# Tuning a nanobody against a Hyphomicrobium copper-binding protein

The target is a plastocyanin/azurin family copper-binding protein from Hyphomicrobium: MPKIKLSVVLVGLLQFALTAPTSAGEIARVTINQLAFSPSDIEAKVGDTVEWINGDFIDHTATAKTGEWDVTIVAGHSAQLRLTRAGSFSYFCRVHPNMTGTINVVAN

The starting nanobody, numbered sequentially along its chain, is: QVQLQESGGGLVQAGGSLRLSCAASGRTSSITQYAWFRQTPGKEREFVAAIVLSKGIALYADSVKGRLTISRGNAKNTVSLQMNVLKPDDTAVYYCAARTMEDGIVERYWGQGTQVTVSS

Structure prediction before any mutation:
Amino acid sequence: MPKIKLSVVLVGLLQFALTAPTSAGEIARVTINQLAFSPSDIEAKVGDTVEWINGDFIDHTATAKTGEWDVTIVAGHSAQLRLTRAGSFSYFCRVHPNMTGTINVVAN
Amino acid sequence: QVQLQESGGGLVQAGGSLRLSCAASGRTSSITQYAWFRQTPGKEREFVAAIVLSKGIALYADSVKGRLTISRGNAKNTVSLQMNVLKPDDTAVYYCAARTMEDGIVERYWGQGTQVTVSS
Repeated sequence: MPKIKLSVVLVGLLQFALTAPTSAGEIARVTINQLAFSPSDIEAKVGDTVEWINGDFIDHTATAKTGEWDVTIVAGHSAQLRLTRAGSFSYFCRVHPNMTGTINVVAN
Repeated sequence: QVQLQESGGGLVQAGGSLRLSCAASGRTSSITQYAWFRQTPGKEREFVAAIVLSKGIALYADSVKGRLTISRGNAKNTVSLQMNVLKPDDTAVYYCAARTMEDGIVERYWGQGTQVTVSS
């Protein structure tokens, strides 16, 4: 039986310009483990991507409290969100509301 | 690496009970969860139950709530599935699974499975 395989979903654009490498943001990884986001609080920059890796045996969501985004992370898979606005965004799992985190996004 | 070995499967009449056990060996200190899944021929593997060790929380599929109970076993690094009021629809190969986390790396391990057959 195979180990958990992470499916990578590329959410960004691969290439737009001929003159220079695209300014690809960094990937900030958050592991879902034991009904918790780890790390629960992260700092990122506008243009970065957050990748949630779901190591639990059940599906989770990362849902912004103010409604900006709602990402489903299927059990044994990962999901990504590109960060487009600066701000402090609290989020939770819709199925487990005490499962919470914060993404602090700073401007470039 | 983690190795998982199931035991306790067999034949039981409908309405009866059976207790499955799973023993983990190897790098067991990194195990964060255990789960049971089951599979019938021609169908995908189905989640049955999980136990989240740090929180002591058990989670169940709707189809088994109130009849099946996942718990830590008496021996170290074991997990059990108590199965009560068994139905023919519970007939399947039951798999133990474990999730580990070490240095931010997540791994999942499976046992070989144990057959449970519920006769009417």

Every structure and binding outcome here comes from prediction, and none has been measured.

## 1. What does Arg108Phe do in CDR3?

Computed binding goes down. The binder's Arg108 rests against the target's Phe57, but with phenylalanine in its place the complex has no reliable predicted arrangement. Losing arginine's polar tip may matter, though there are no trustworthy new contacts to check that against. The starting design remains the template, the best design so far.

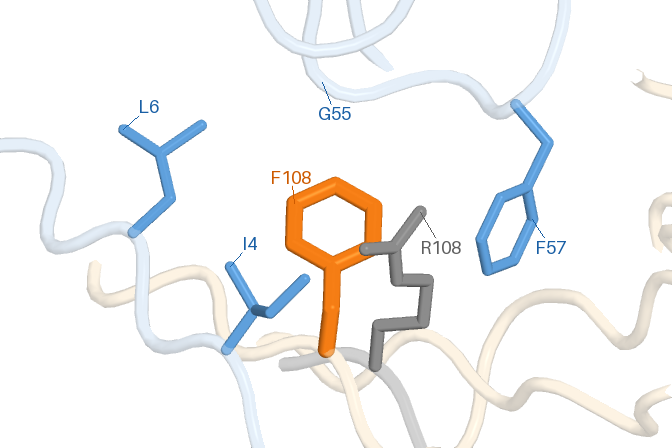
Arg108Phe near the target's Gly55 and Phe57, with the old side chain in gray, the new one in orange and target residues in blue. In every panel, a dashed line is a polar contact in that particular model; the text follows the consensus of the predictions, so the two can differ.

## 2. How does Val106Phe fare?

This CDR3 mutation is predicted to be helpful. Valine touches only the target's Gly55, while phenylalanine also reaches Thr31, Asn33 and Ile53. The broad ring probably covers strand surface that valine is too short to reach. The binder's Met101 loosens its contact with the target's Asn33, but the variant still becomes the template.

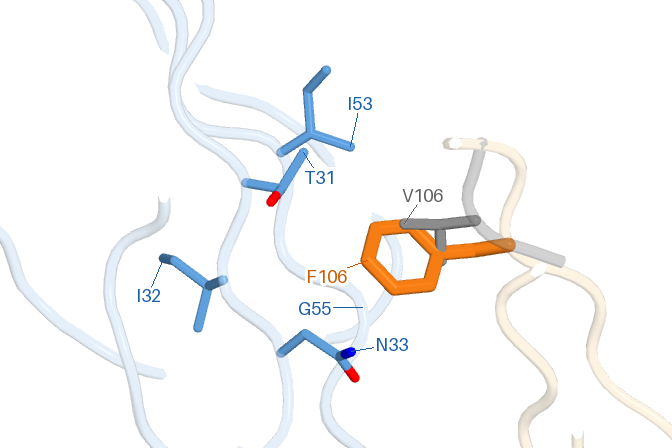
Val106Phe beside the target's Thr31, Asn33, Ile53 and Gly55.

## 3. What about Met101Phe, in the same loop?

Predicted affinity is higher, and the mutation is carried forward. Methionine now only grazes the target's Asn33, whereas phenylalanine lies against it. A flat, rigid ring may settle there more readily than a flexible chain, at least in this template.

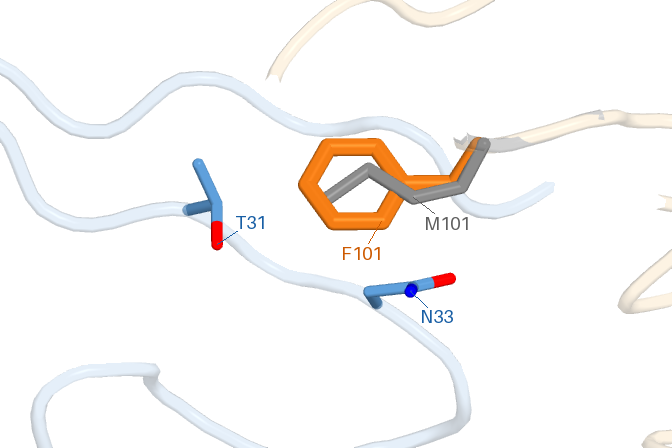
Met101Phe with the target's Thr31 and Asn33.

## 4. What happens with Tyr34Met in CDR1?

The predicted effect is negative, so the tyrosine stays. It only brushes the target's Phe57, and methionine makes no lasting contact. Elsewhere, the binder's Lys55 trades packing on the target's Leu35 for hydrogen bonds to the backbone of Gln34 and Leu35. These contacts do not clearly explain the drop; tyrosine may support the nanobody's own loops.

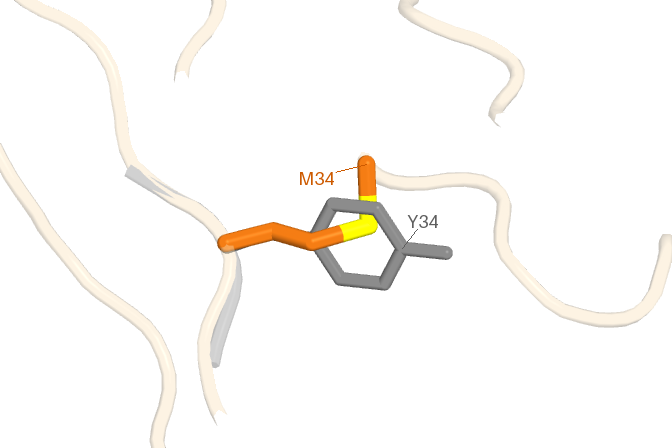
Tyr34Met, with no target residue close enough to be drawn.

## 5. How does CDR3 take Arg99Gln?

The mutation is computed to be favorable and joins the template. Like arginine, glutamine hydrogen-bonds to the backbone of the target's Gly55 and packs against Gly55 and Phe57, so those contacts appear not to need a positive charge. The binder's Arg108 also gains a hydrogen bond to the backbone of the target's Asp56. Perhaps a shorter, neutral neighbor lets it settle.

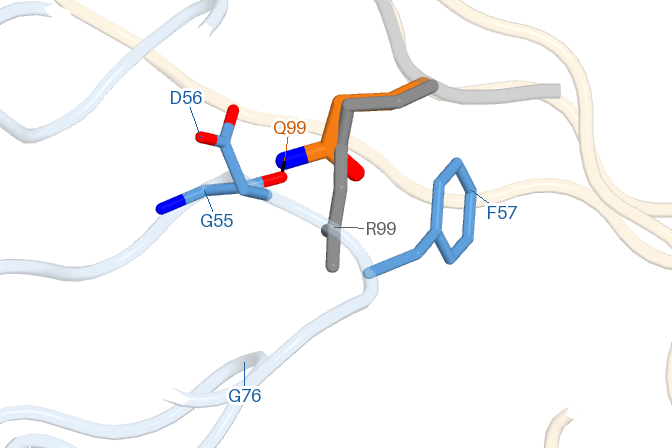
Arg99Gln near the target's Gly55, Asp56 and Phe57.

## 6. What comes of Val52Ile in CDR2?

It is predicted to be harmless but brings no clear gain, so the template keeps valine. Both side chains pack against the target's Gln34. The site seems to accept either branched hydrophobic residue, with the extra carbon finding no new partner.

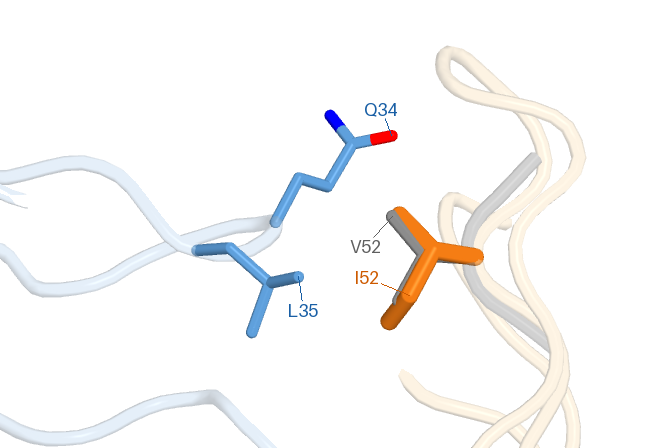
Val52Ile beside the target's Gln34 and Leu35.

## 7. Where does Phe106Leu leave the design?

Predicted affinity is lower, and phenylalanine is retained. Leucine still touches the target's Thr31, Asn33 and Gly55 but misses Ile53. The binder's Gln99 also loses its hydrogen bond to the target's Gly55, and CDR2 gives up some packing on Gln34 and Leu35. New contacts from the binder's Ala50 and Phe101 do not make up for this. Taken with the valine result, it suggests that this patch needs a ring's reach as well as a hydrophobic surface.

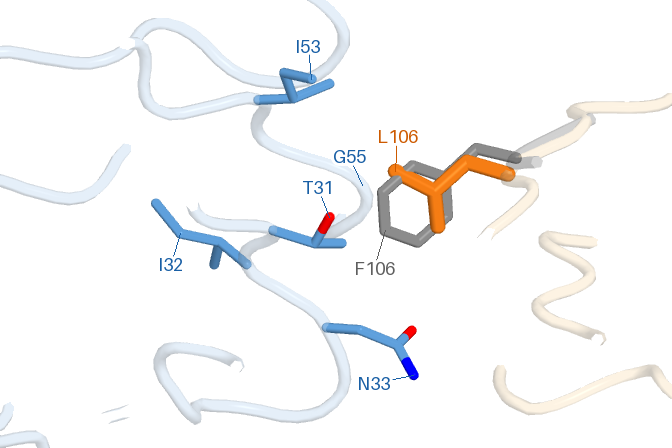
Phe106Leu against the target's Thr31, Asn33, Ile53 and Gly55.

## 8. What is the effect of Ser54Thr?

Computed binding is about the same, and serine stays. Threonine preserves this CDR2 position's backbone and side-chain hydrogen bonds to the target's Gln34 and adds packing there. The binder's Phe101 gains contact with the target's Thr31, while the binder's Lys55 comes away from Gln34 and Leu35. The gains and losses may cancel, and either hydroxyl side chain appears to serve.

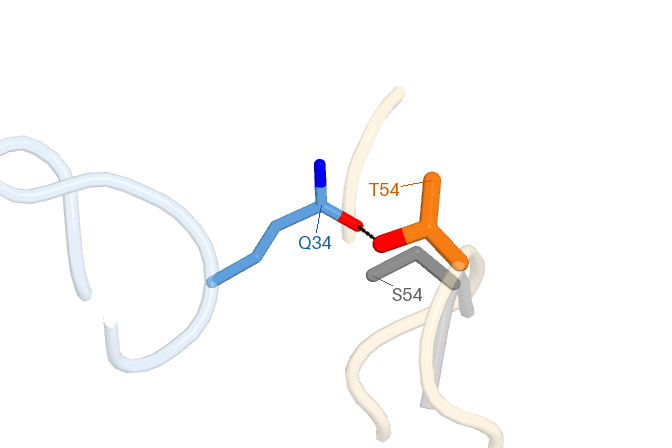
Ser54Thr next to the target's Gln34.

## 9. How do Thr32Asp, Lys55Ser and Arg108Tyr fare together?

Their combined predicted effect is positive, and all three enter the template. In CDR1, Asp32 keeps threonine's packing on the target's Gln34 and adds a hydrogen bond to Asn33. In CDR2, Ser55 gives up lysine's contacts with the target's Gln34 and Leu35. In CDR3, Tyr108 still leans on the target's Phe57, adds packing on Gly55, and hydrogen-bonds to the backbone of Gly55 instead of Asp56.

The binder's Gln99 also gains a hydrogen bond to the target's Asn33 while losing its packing on Gly55, and the binder's Phe101 eases off Asn33. Tyrosine's hydroxyl may supply a polar group that phenylalanine lacked at position 108, but no single mutation can be given the credit.

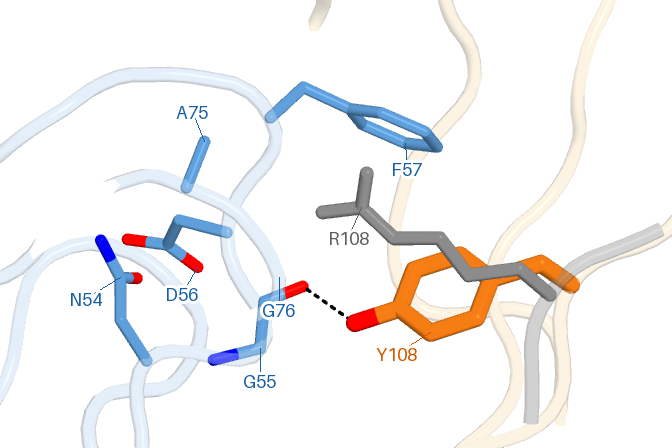
Arg108Tyr near the target's Gly55, Asp56 and Phe57.

## 10. What does Leu53Pro do in CDR2?

It is predicted to be harmful and is dropped. Leucine makes only glancing contact with the target's Gln34, and proline makes none that lasts. Next door, the binder's Ser54 loses its hydrogen bonds to Gln34, and the binder's Ile57 leaves the target's Leu35, although CDR1 picks up contacts with Gln34. Proline restricts the backbone, so it probably bends the loop out of position.

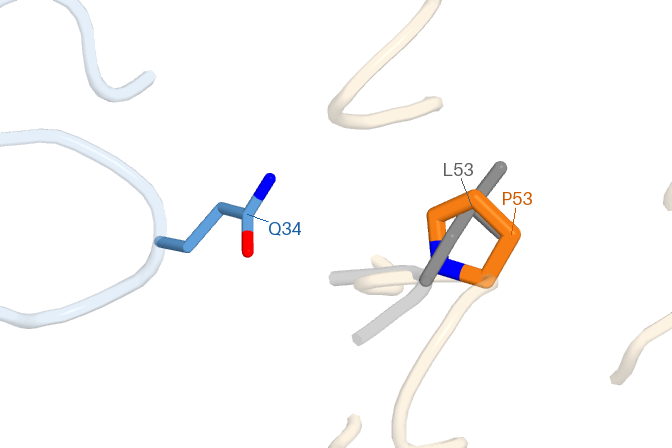
Leu53Pro with the target's Gln34.

## 11. What follows from Ala50Gln?

Computed binding goes down, so this CDR2 position remains alanine. Alanine packs on the target's Phe57, and glutamine touches both Phe57 and Ile58. Extra contact need not help: the larger, polar side chain may crowd these hydrophobic residues or bury its amide without a hydrogen-bond partner.

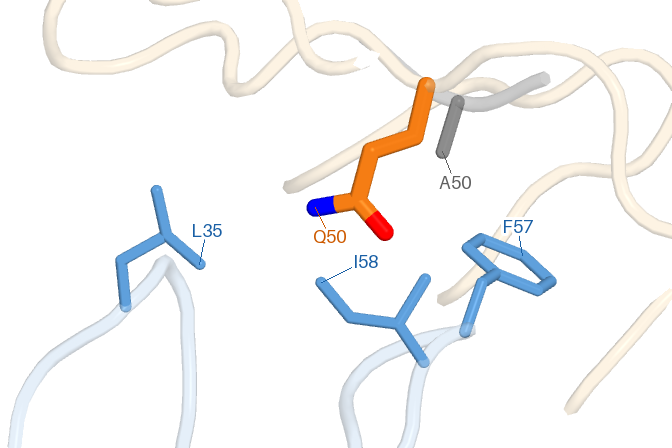
Ala50Gln among the target's Leu35, Phe57 and Ile58.

## 12. How about Leu59Pro?

The predicted effect is neutral, and the template is unchanged. Leucine, at the end of CDR2, touches the target's Leu35 and Ile58; proline keeps only Ile58. The binder's Ile57 also loses Leu35, which suggests that these particular contacts with Leu35 contribute little.

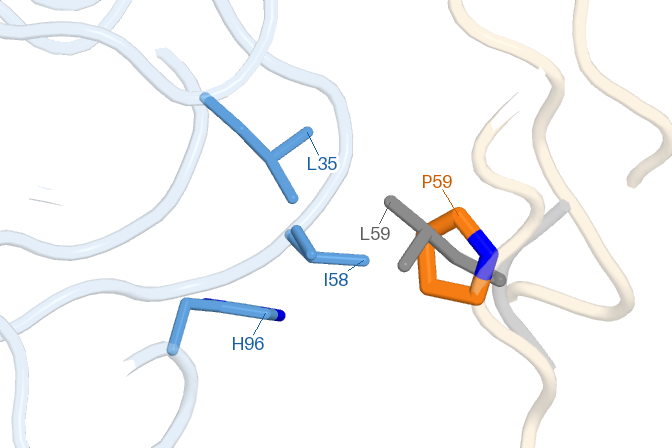
Leu59Pro near the target's Leu35, Ile58 and His96.

## 13. What do Ala97Lys, Phe101Pro and Phe106Leu do together?

Predicted affinity is far lower, and none of these CDR3 mutations is kept. In the template, Ala97 sits against the target's Phe57, Phe101 skims Thr31 and Asn33, and Phe106 covers the patch that includes Ile53. The variant cannot be placed on the target with confidence. Lysine may push a bulky charge against Phe57, proline may distort the loop, and Leu106 was already computed to be unfavorable alone, but their shares cannot be separated.

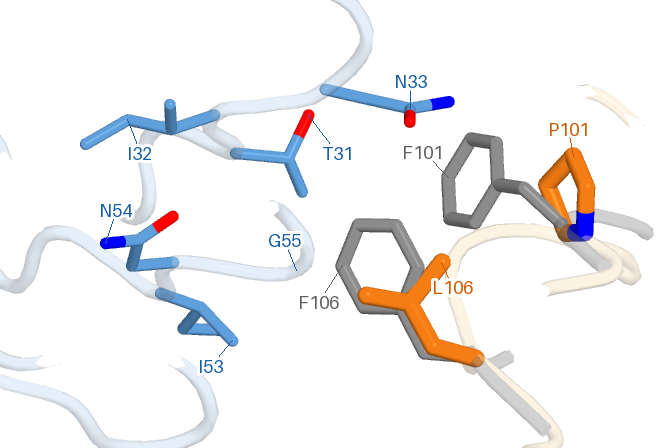
Phe106Leu and Phe101Pro near the target's Thr31, Asn33, Ile53 and Gly55, with the variant laid onto the earlier design's pose.

## 14. What does Phe101Gly change?

Computed binding hardly moves, and phenylalanine stays. By now the ring only skims the target's Thr31 and Asn33, and glycine retains a faint contact with Asn33. Phenylalanine was predicted to help when introduced, but it appears dispensable now that other residues have changed. A side chain's value can depend on its surroundings.

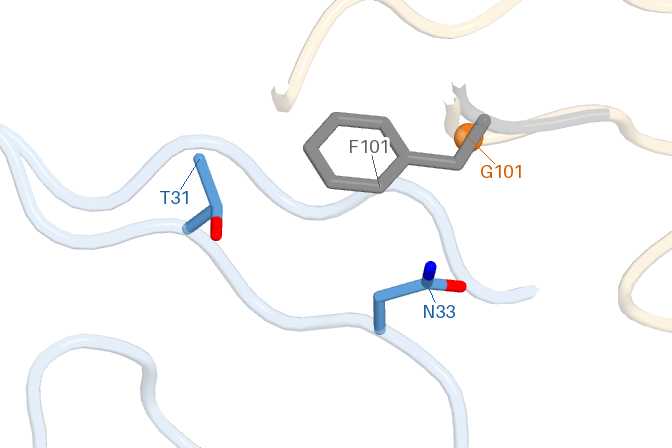
Phe101Gly beside the target's Thr31 and Asn33.

## 15. How does CDR2 respond to Val52Lys?

The mutation is computed to be strongly unfavorable and is set aside. Valine packs on the target's Gln34 and Leu35; lysine keeps Gln34, loses Leu35 and hydrogen-bonds to Asn33. Meanwhile, the binder's Asp32 and Gln33 both lose their hydrogen bonds to Asn33, and Asp32 leaves Gln34. The binder's Tyr108 newly touches the target's Gly76. Where isoleucine was tolerated, a long, charged chain seems to displace CDR1 from its partners.

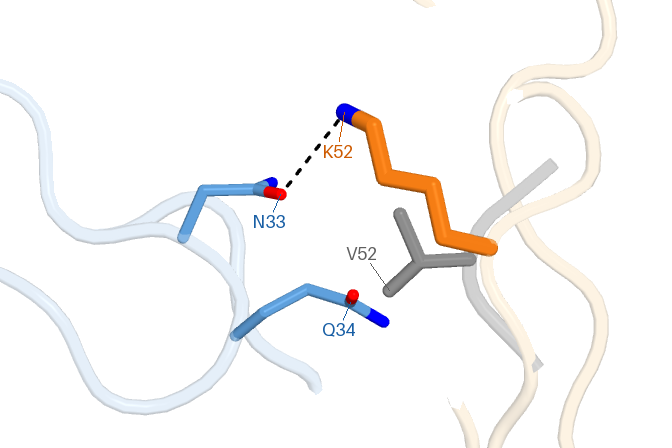
Val52Lys near the target's Asn33 and Gln34, with the old binder laid onto the new pose.

## 16. What is the result of Gln33Asp in CDR1?

The predicted effect is negative, and glutamine is kept. It hydrogen-bonds to the target's Asn33 and Asp56 and packs on Asp56 and Phe57. Aspartate retains only the Phe57 contact and puts a negative charge near Asp56, while the binder's Phe47 loses Phe57. Charge repulsion and the loss of glutamine's hydrogen-bond donor are the likely causes.

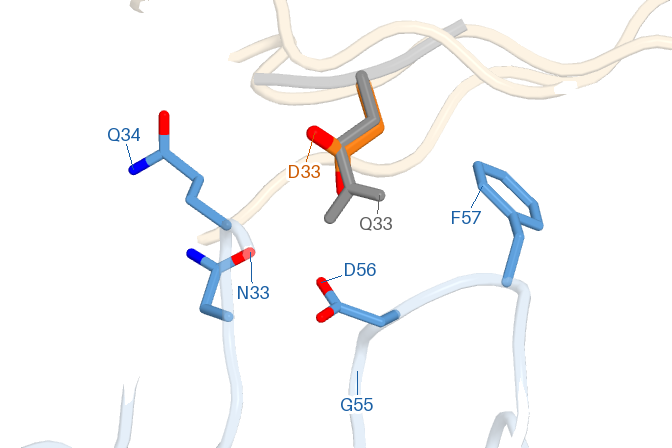
Gln33Asp with the target's Asn33, Asp56 and Phe57.

## What does this target want from a binder?

The best design overall is variant 9, carrying Thr32Asp, Lys55Ser, Arg99Gln, Met101Phe, Val106Phe and Arg108Tyr: QVQLQESGGGLVQAGGSLRLSCAASGRTSSIDQYAWFRQTPGKEREFVAAIVLSSGIALYADSVKGRLTISRGNAKNTVSLQMNVLKPDDTAVYYCAAQTFEDGIFEYYWGQGTQVTVSS

Its predicted binding is far better than the starting nanobody's, and its interface is modelled with confidence.

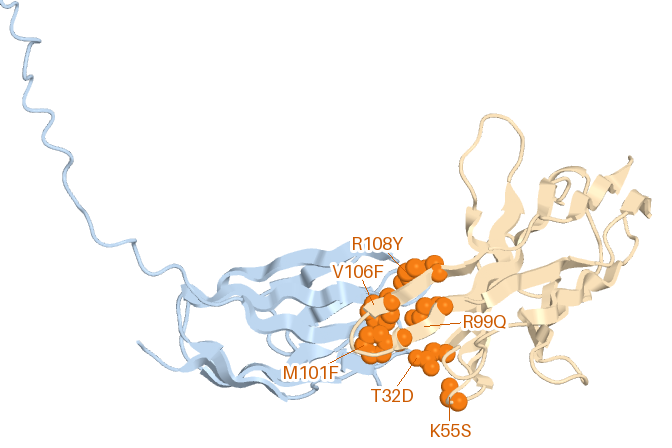
The final complex, with the target in pale blue, the binder in pale orange and side chains that differ from the start as orange spheres.

The predictions favor a snug, largely hydrophobic pocket around the target's Phe57. The binder builds it from small alanines at 35, 50 and 97, framework Phe37 and Phe47, and Tyr108, with Phe47 and Leu59 also meeting the target's Ile58. They also favor a large aromatic at binder position 106, spanning the target's Thr31, Asn33, Ile53 and Gly55.

Around this core, the modelled interface relies on hydrogen bonds. The binder's Gln33 bridges the target's Asn33 and Asp56, and Gln99 links Asn33 to the Gly55 backbone. Asp32 and Tyr108 add bonds to those sites, though they were tested only as part of a group. The target's Gln34 suits serine or threonine at binder position 54 and valine or isoleucine at 52. Binder positions 59 and 101 look more forgiving.

The predictions argue against a negative charge at binder position 33, a long charged chain at 52, a larger polar residue at 50 and a smaller side chain at 106. They also disfavor proline at 53, methionine in place of Tyr34, and a ring with no polar tip at 108.